Single mutations in a nanobody designed against a Cuscuta HMA domain-containing protein

The target is an HMA (heavy-metal-associated) domain-containing protein from Cuscuta sect. Cleistogrammica; the sequence used may be just one domain. The site spans several β-strands and their adjoining loops, mixing charged and nonpolar side chains.

Target sequence: MSNHEVCGMEMRINLDCPACCKKMDRILLRMKEIEKRKIDGKNNMVVVCGRFDYAEVAIKIRKKMRRRVEILDVQMFTAQPE

Starting nanobody (VHH): EVQLVESGGGLVQPGGSLRLSCAASGVTDSDSTMGWFRQAPGKGREFVATHWLFGRRERTNYADSVKGRFTISRDNAGNSVYLQMNSLRAEDTAVYYCLFVGIDDSDGVRLLRYWGQGTQVTVSS

Computed backbone of the complex, before any changes:
């Protein structure tokens, strides 16, 4: 049971070039745990939905893009903490 | 803007059944996660079940406490989610909330998250 499982995550990451957006799309496409993705390069935003460990996904993106990832919002799968 | 309308709650004896419905309006894309959480008096809101519907894939997940007794399903259009609750127990008494999670890309990309108003389920002899 993972404390970090979420069904959605909103991230900010620098994507101010078309090649960066294409690279992000390819990275996310290869992650089977991500069922839906949207990339907004104009606003440096990426939103993903599925069932995934949000820390693992953020770390993978940071490593592959070599850029800082800021997690802005998540929707947890498990019971909400008190 | 998405609106969620829950229905189907009520009073039932132990061992009985209820079927909850949650209809989402204002949705133009059925790709979403919909599910149910519940909150008993004096407790936090806890996960019950989710239904993932993305690109015609579907997956379900259940809390251990309801596995084998509850079944989540979605209508063909994907805008309504249902929770069939069988073999109900007193500990299932709670307000059941519908959850919708999706992506809005109408003005920048944002995570969408909406909760319903809740429907009361009471299991009492």
């Amino acid at each position: 049971m993972s404390n970090h499982e979420v069904c959605g995550m909103e991230m900010r990451i620098n994507l101010d070039c078309p090649a960066c957006c294409k690279k992000m799309d390819r990275i996310l496409l290869r992650m089977k745990e991500i069922e839906k993705r949207k990339i907004d390069g104009k606003n440096n935003m990426v939103v993903v939905c599925g069932r995934f460990d949000y820390a693992e996904v953020a770390i993978k993106i940071r490593k592959k893009m070599r850029r800082r990832v800021e997690i802005l919002d998540v929707q947890m799968f498990t019971a909400q903490p008190e | 803007e998405v609106q969620l309308v829950e229905s189907g709650g009520g009073l039932v004896q132990p061992g009985g059944s209820l079927r909850l419905s949650c209809a989402a309006s204002g949705v133009t894309d059925s790709d979403s996660t919909m599910g149910w959480f519940r909150q008993a008096p004096g407790k936090g809101r806890e996960f019950v079940a989710t239904h993932w519907l993305f690109g015609r894939r579907e997956r379900t997940n259940y809390a251990d406490s309801v596995k084998g007794r509850f079944t989540i399903s979605r209508d063909n259009a994907g805008n309504s989610v249902y929770l069939q609750m069988n073999s109900l127990r007193a500990e299932d008494t709670a307000v059941y909330y519908c959850l919708f999670v999706g992506i809005d890309d109408s003005d920048g990309v944002r995570l969408l998250r909406y909760w319903g108003q809740g429907t009361q389920v009471t299991v009492s002899s």

Residues are numbered sequentially along each chain, without an antibody numbering scheme. All structures and binding outcomes here are computed rather than measured. Each step makes one nanobody mutation in the best design so far and is compared with that design.

Step 1. Glycine 102 to valine, in CDR3, is predicted to impair binding severely. The glycine only grazes target Cys49, and the variant cannot be placed reliably on the target. The loop may need glycine's small size or backbone freedom here, so glycine stays.

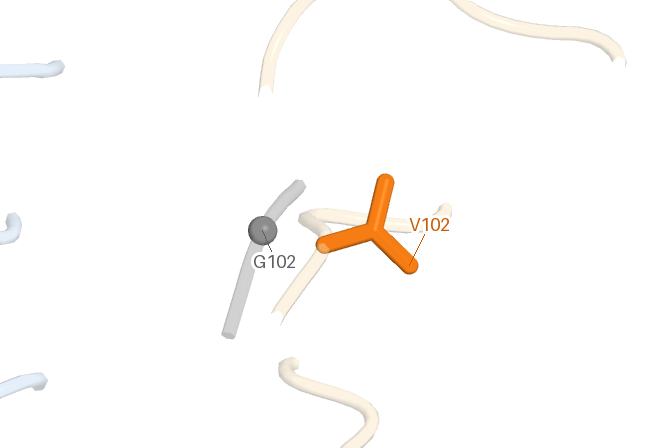
Glycine 102 to valine, with no target residue near enough to draw; close-ups show the old side chain in gray, the new in orange and target residues in blue. These views use one predicted model apiece and draw its polar contacts as dashes; the discussion ignores those that don't recur across predictions.

Step 2. With leucine 99 to proline, in CDR3, the modelled interface deteriorates. Leucine rests against target Gln75, whereas proline meets Phe77. Nearby nanobody residues gain some packing, but Leu111 and Arg113 both lose contact with target Val74. Proline's constrained backbone probably shifts the loop, and leucine is retained.

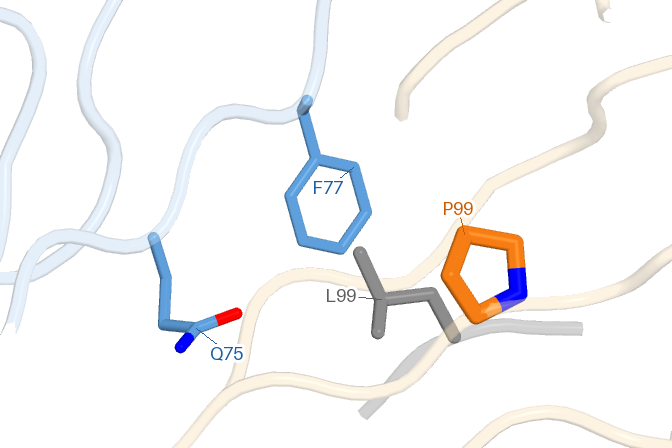
Leucine 99 to proline, with target Gln75 and Phe77.

Step 3. Phenylalanine 54 to aspartate, in CDR2, makes the nanobody far less likely to bind, by the model. The ring lies against target Glu35, Lys36 and Cys49, and without it no dependable binding mode emerges. Aspartate removes nonpolar surface and may repel Glu35. The mutation is discarded.

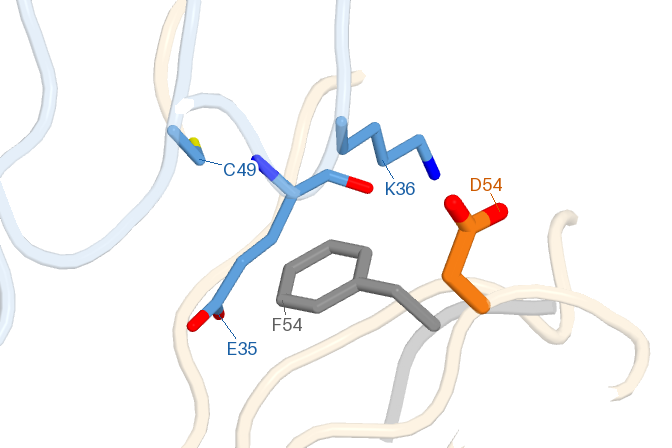
Phenylalanine 54 to aspartate, with target Glu35, Lys36 and Cys49.

Step 4. Aspartate 31 to glutamate, in CDR1, leaves predicted binding about the same. Both acids pack against target Lys36 and form a salt bridge with it. Glutamate adds a backbone hydrogen bond there, while nanobody Thr33 loses target Cys7. Either length appears to serve, and aspartate stays.

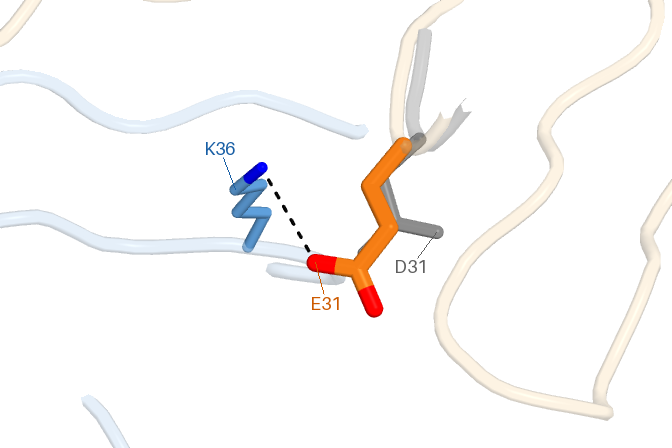
Aspartate 31 to glutamate, with target Lys36.

Step 5. Isoleucine 103 to glutamine, in CDR3, is greatly inferior by the score. Isoleucine sits among target Lys36, Arg37, Lys38, Val47 and Cys49; the variant has no reliable placement. A polar amide is probably ill suited to this patch of nonpolar side chains and aliphatic stems. Isoleucine is kept.

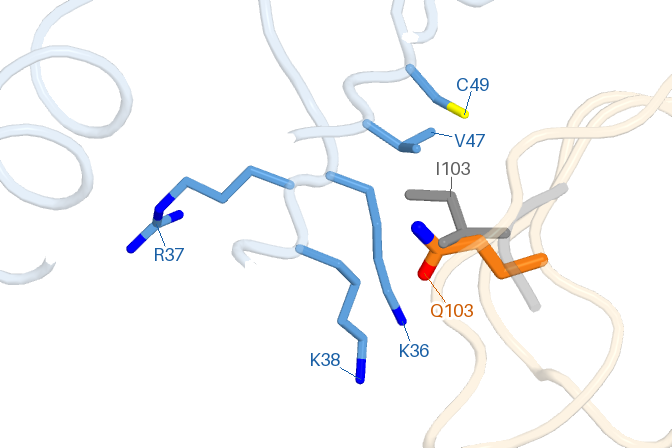
Isoleucine 103 to glutamine, overlaid on the earlier design's pose, with target Lys36, Arg37, Lys38, Val47 and Cys49.

Step 6. On changing arginine 57 to tyrosine, in CDR2, the modelled interface deteriorates sharply. Arginine forms a salt bridge with target Glu35, and the model finds no convincing arrangement with tyrosine. Either the lost charge or the rigid ring could be responsible. The mutation is dropped.

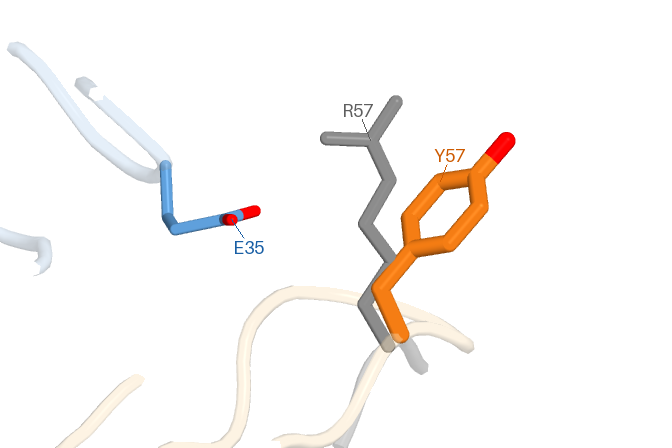
Arginine 57 to tyrosine, overlaid on the earlier design's pose, with target Glu35.

Step 7. Arginine 57 to lysine is roughly equivalent by the score. Lysine only brushes target Glu35; elsewhere, nanobody Asn61 gains target Arg51 and Thr33 loses target Cys7. The salt bridge itself thus seems dispensable, and a flexible, positive side chain may suffice. Arginine remains.

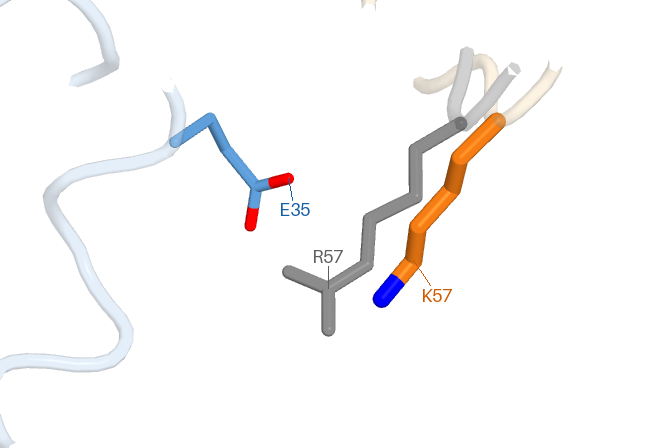
Arginine 57 to lysine, with target Glu35.

Step 8. Threonine 33 to proline, in CDR1, is predicted to impair binding. The position trades target Cys7 for Val6 and Phe77. Nanobody Asp31 and Phe54 lose their packing against target Lys36, and Phe54 also leaves Cys49, suggesting that proline displaces both loops. It is not adopted.

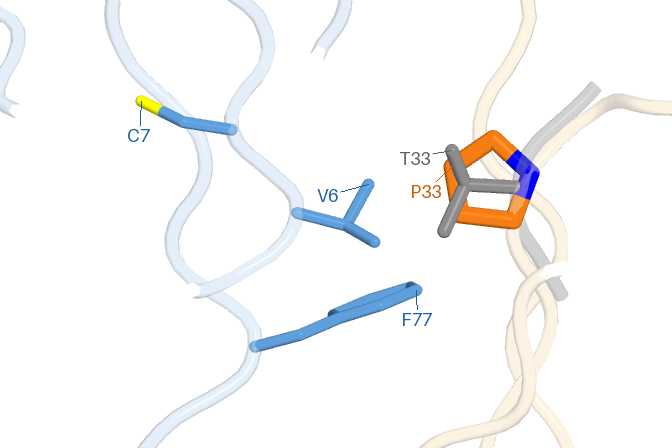
Threonine 33 to proline, with target Val6, Cys7 and Phe77.

Step 9. With threonine 33 to isoleucine, the modelled interface improves. Both residues touch target Cys7, while a contact with target Phe77 passes from nanobody Thr50 to Asn61. Isoleucine keeps threonine's β-branching but is larger and nonpolar, which plausibly suits the cysteine better. This becomes the best design so far.

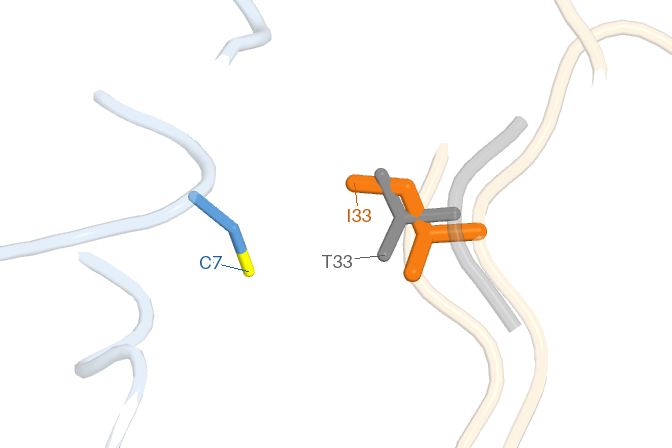
Threonine 33 to isoleucine, with target Cys7.

Step 10. Tryptophan 52 to phenylalanine, in CDR2, is predicted to improve binding greatly. Tryptophan here reaches target Cys7, Glu35, Gly50, Arg51 and Phe77. Phenylalanine keeps Gly50, Arg51 and Phe77, and framework Phe47 now also meets target Phe77. Despite touching less, the smaller ring may let the surfaces settle together. It is carried forward.

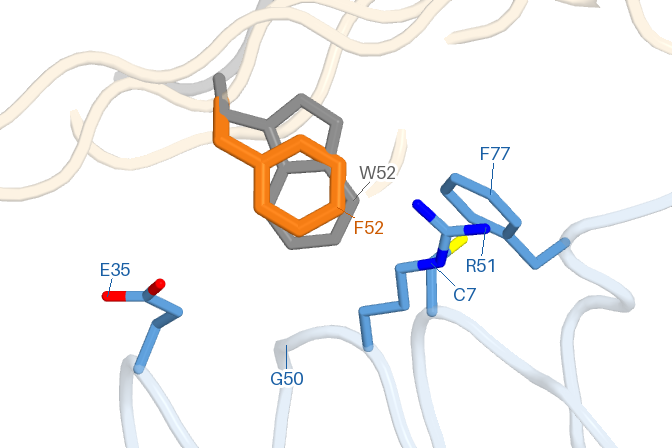
Tryptophan 52 to phenylalanine, with target Cys7, Glu35, Gly50, Arg51 and Phe77.

Step 11. Leucine 111 to phenylalanine, in CDR3, yields a design much less likely to bind, by the model. Both residues touch target Gly8 and Val47 and make a backbone hydrogen bond to Glu10, but the ring exchanges Asp73 and Val74 for Met9, Glu10, Cys49 and Gln75. Nanobody Phe52, Phe54 and Leu99 each lose a partner, and Arg59 approaches the like-charged target Arg51. The extra bulk seems to shift the whole nanobody, so leucine stays.

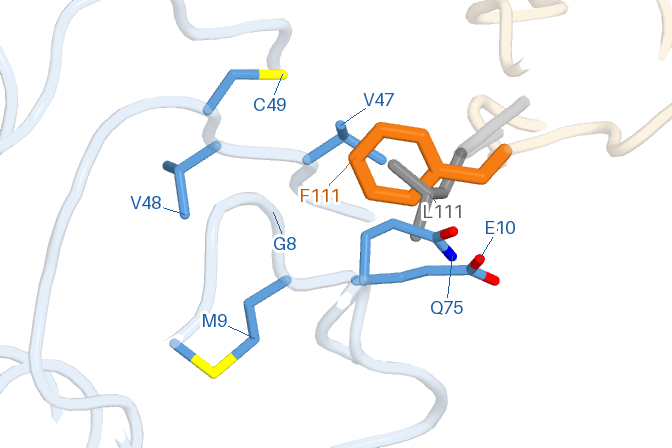
Leucine 111 to phenylalanine, with target Gly8, Met9, Glu10, Val47, Cys49 and Gln75.

Step 12. Glycine 108 to isoleucine, in CDR3, is superior by the score. Glycine scarcely reaches target Asp40 and Asn43, whereas isoleucine packs against Asn43. Framework Asn61 also gains target Arg51. The side chain probably fills unused space at the edge of the site, and it joins the best design so far.

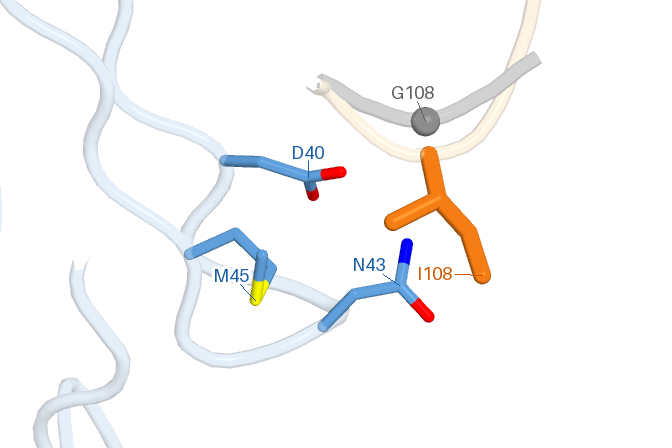
Glycine 108 to isoleucine, with target Asp40, Asn43 and Met45.

Step 13. After aspartate 105 to asparagine, in CDR3, the modelled interface is about as good as before. Aspartate packs against target Lys38 and pairs with its charge, while the neutral amide hardly touches it. This salt bridge apparently contributes little. With no gain, aspartate is kept.

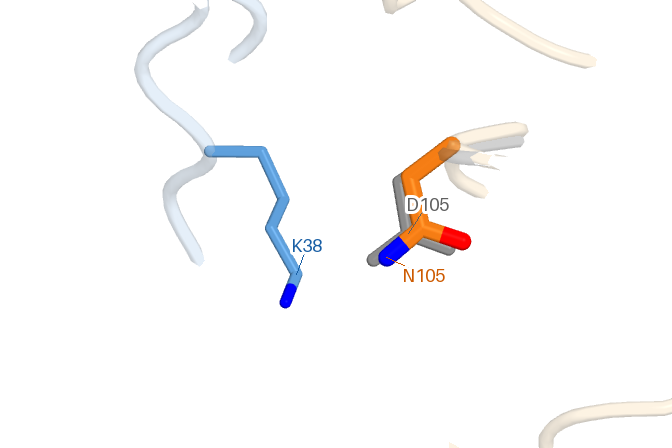
Aspartate 105 to asparagine, with target Lys38.

Step 14. Arginine 59 to asparagine, in CDR2, makes the nanobody less likely to bind, by the model. The salt bridge to target Glu35 gives way to a glancing contact with Arg51, although framework Phe47 picks up target Thr78. Arginine's reach and charge appear to matter here, and it is retained.

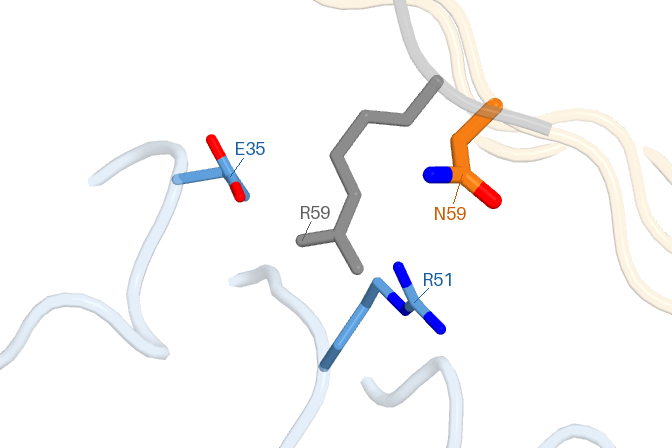
Arginine 59 to asparagine, with target Glu35 and Arg51.

Step 15. Aspartate 29 to glutamate, in CDR1, has no clear effect on predicted binding. In this design aspartate only skims target Lys36, and the longer glutamate forms a salt bridge with it. That may add little because nanobody Asp31 already pairs with this lysine. Aspartate remains.

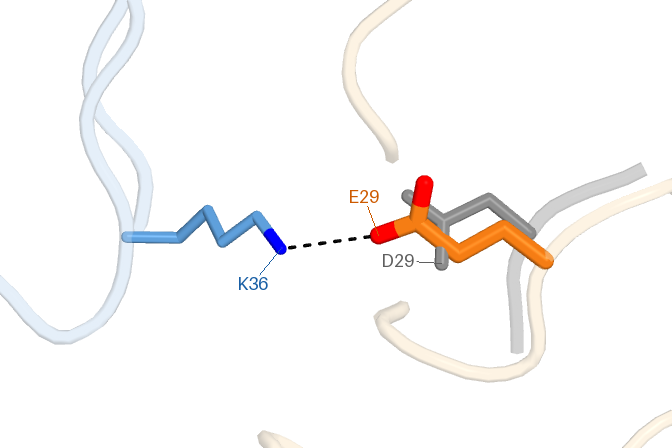
Aspartate 29 to glutamate, with target Lys36.

Step 16. Arginine 113 to proline, in CDR3, is far inferior by the score. Arginine forms a salt bridge with target Asp73, hydrogen-bonds to the Val74 backbone and lies against Gln75. The variant cannot be positioned with confidence. Lost contacts and a constrained backbone may both contribute, and arginine stays.

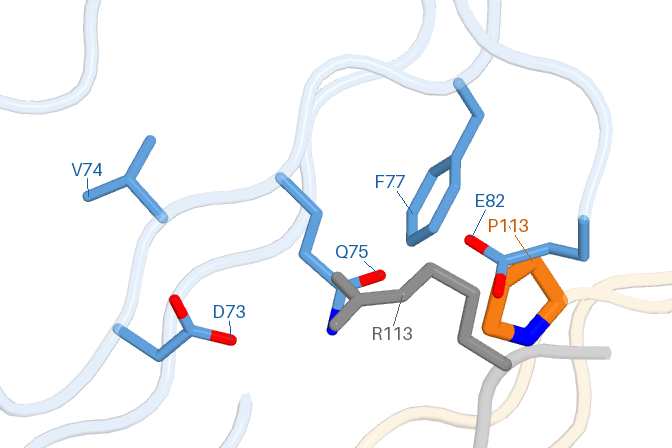
Arginine 113 to proline, with target Asp73, Val74, Gln75 and Phe77.

Step 17. With phenylalanine 52 to tryptophan, the modelled interface deteriorates. Restoring the larger ring recovers target Cys7 and Glu35, while framework Phe47 gains target Thr78 and Asn61 loses target Arg51. As in step 10, fit seems to matter more than breadth of contact. Phenylalanine is kept.

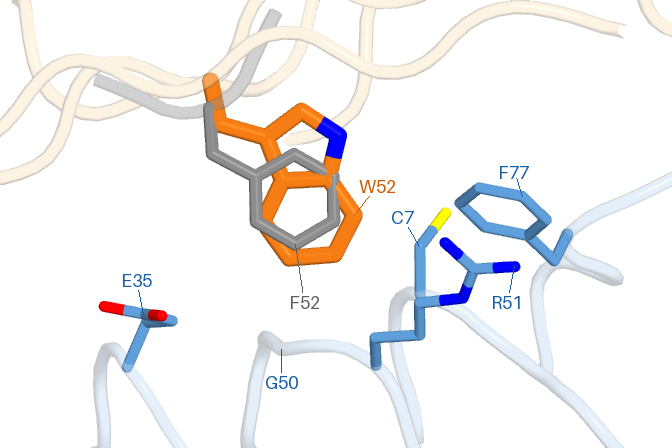
Phenylalanine 52 to tryptophan, with target Cys7, Glu35, Gly50, Arg51 and Phe77.

Step 18. Isoleucine 103 to leucine is predicted to impair binding markedly. Leucine touches the same target residues, Lys36, Arg37, Lys38, Val47 and Cys49, and the only loss is between nanobody Leu111 and target Asp73. The contacts do not explain so large an effect. Taken with step 5, it suggests that isoleucine's β-branched shape matters as well as its hydrophobicity, and isoleucine stays.

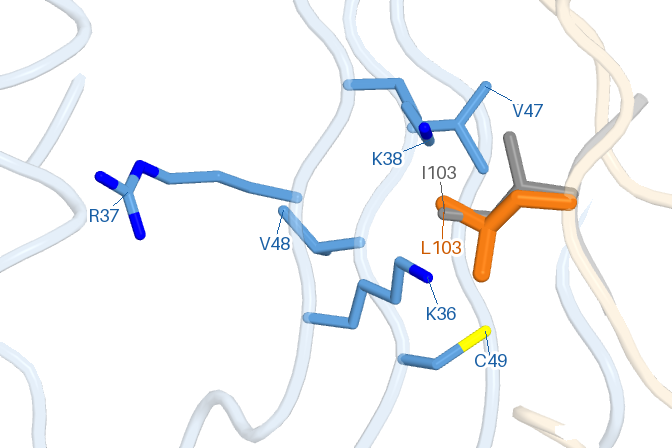
Isoleucine 103 to leucine, with target Lys36, Arg37, Lys38, Val47 and Cys49.

The best design overall comes from step 12 and carries threonine 33 to isoleucine, tryptophan 52 to phenylalanine and glycine 108 to isoleucine. It is far superior to the start by the score, and its interface is predicted with confidence.

Final nanobody: EVQLVESGGGLVQPGGSLRLSCAASGVTDSDSIMGWFRQAPGKGREFVATHFLFGRRERTNYADSVKGRFTISRDNAGNSVYLQMNSLRAEDTAVYYCLFVGIDDSDIVRLLRYWGQGTQVTVSS

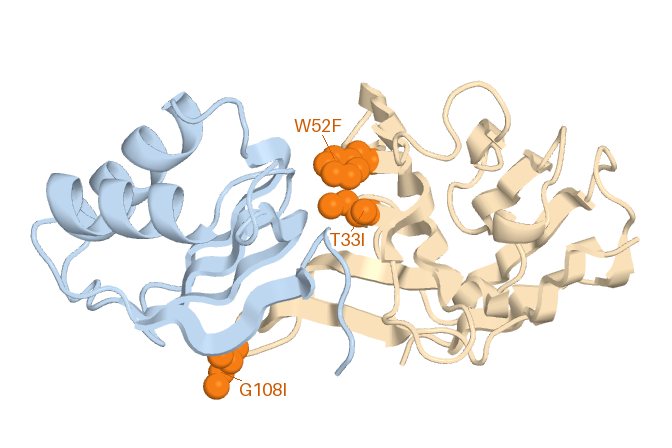
The final complex, with the target in pale blue, the nanobody in pale orange and side chains that differ from the start as orange spheres.

Against this target, the predictions favor closely fitted nonpolar side chains. In CDR3, these are Ile103 against target Lys36 to Lys38, Val47 and Cys49, Leu111 against Gly8, Val47 and Val74, and Ile108 against Asn43. In the other loops, they are Ile33 on target Cys7, Phe52 on Gly50, Arg51 and Phe77, and Phe54 on Glu35, Lys36 and Cys49.

Among the nanobody's charged residues, the predictions favor keeping Arg59 opposite target Glu35, Arg113 opposite Asp73, and arginine or lysine at 57. Either acid serves at 29 and 31, and the charge at 105 appears optional. They disfavor larger side chains at 52, 102 and 111, proline at 33, 99 and 113, aspartate at 54, tyrosine at 57, and glutamine or even leucine at 103.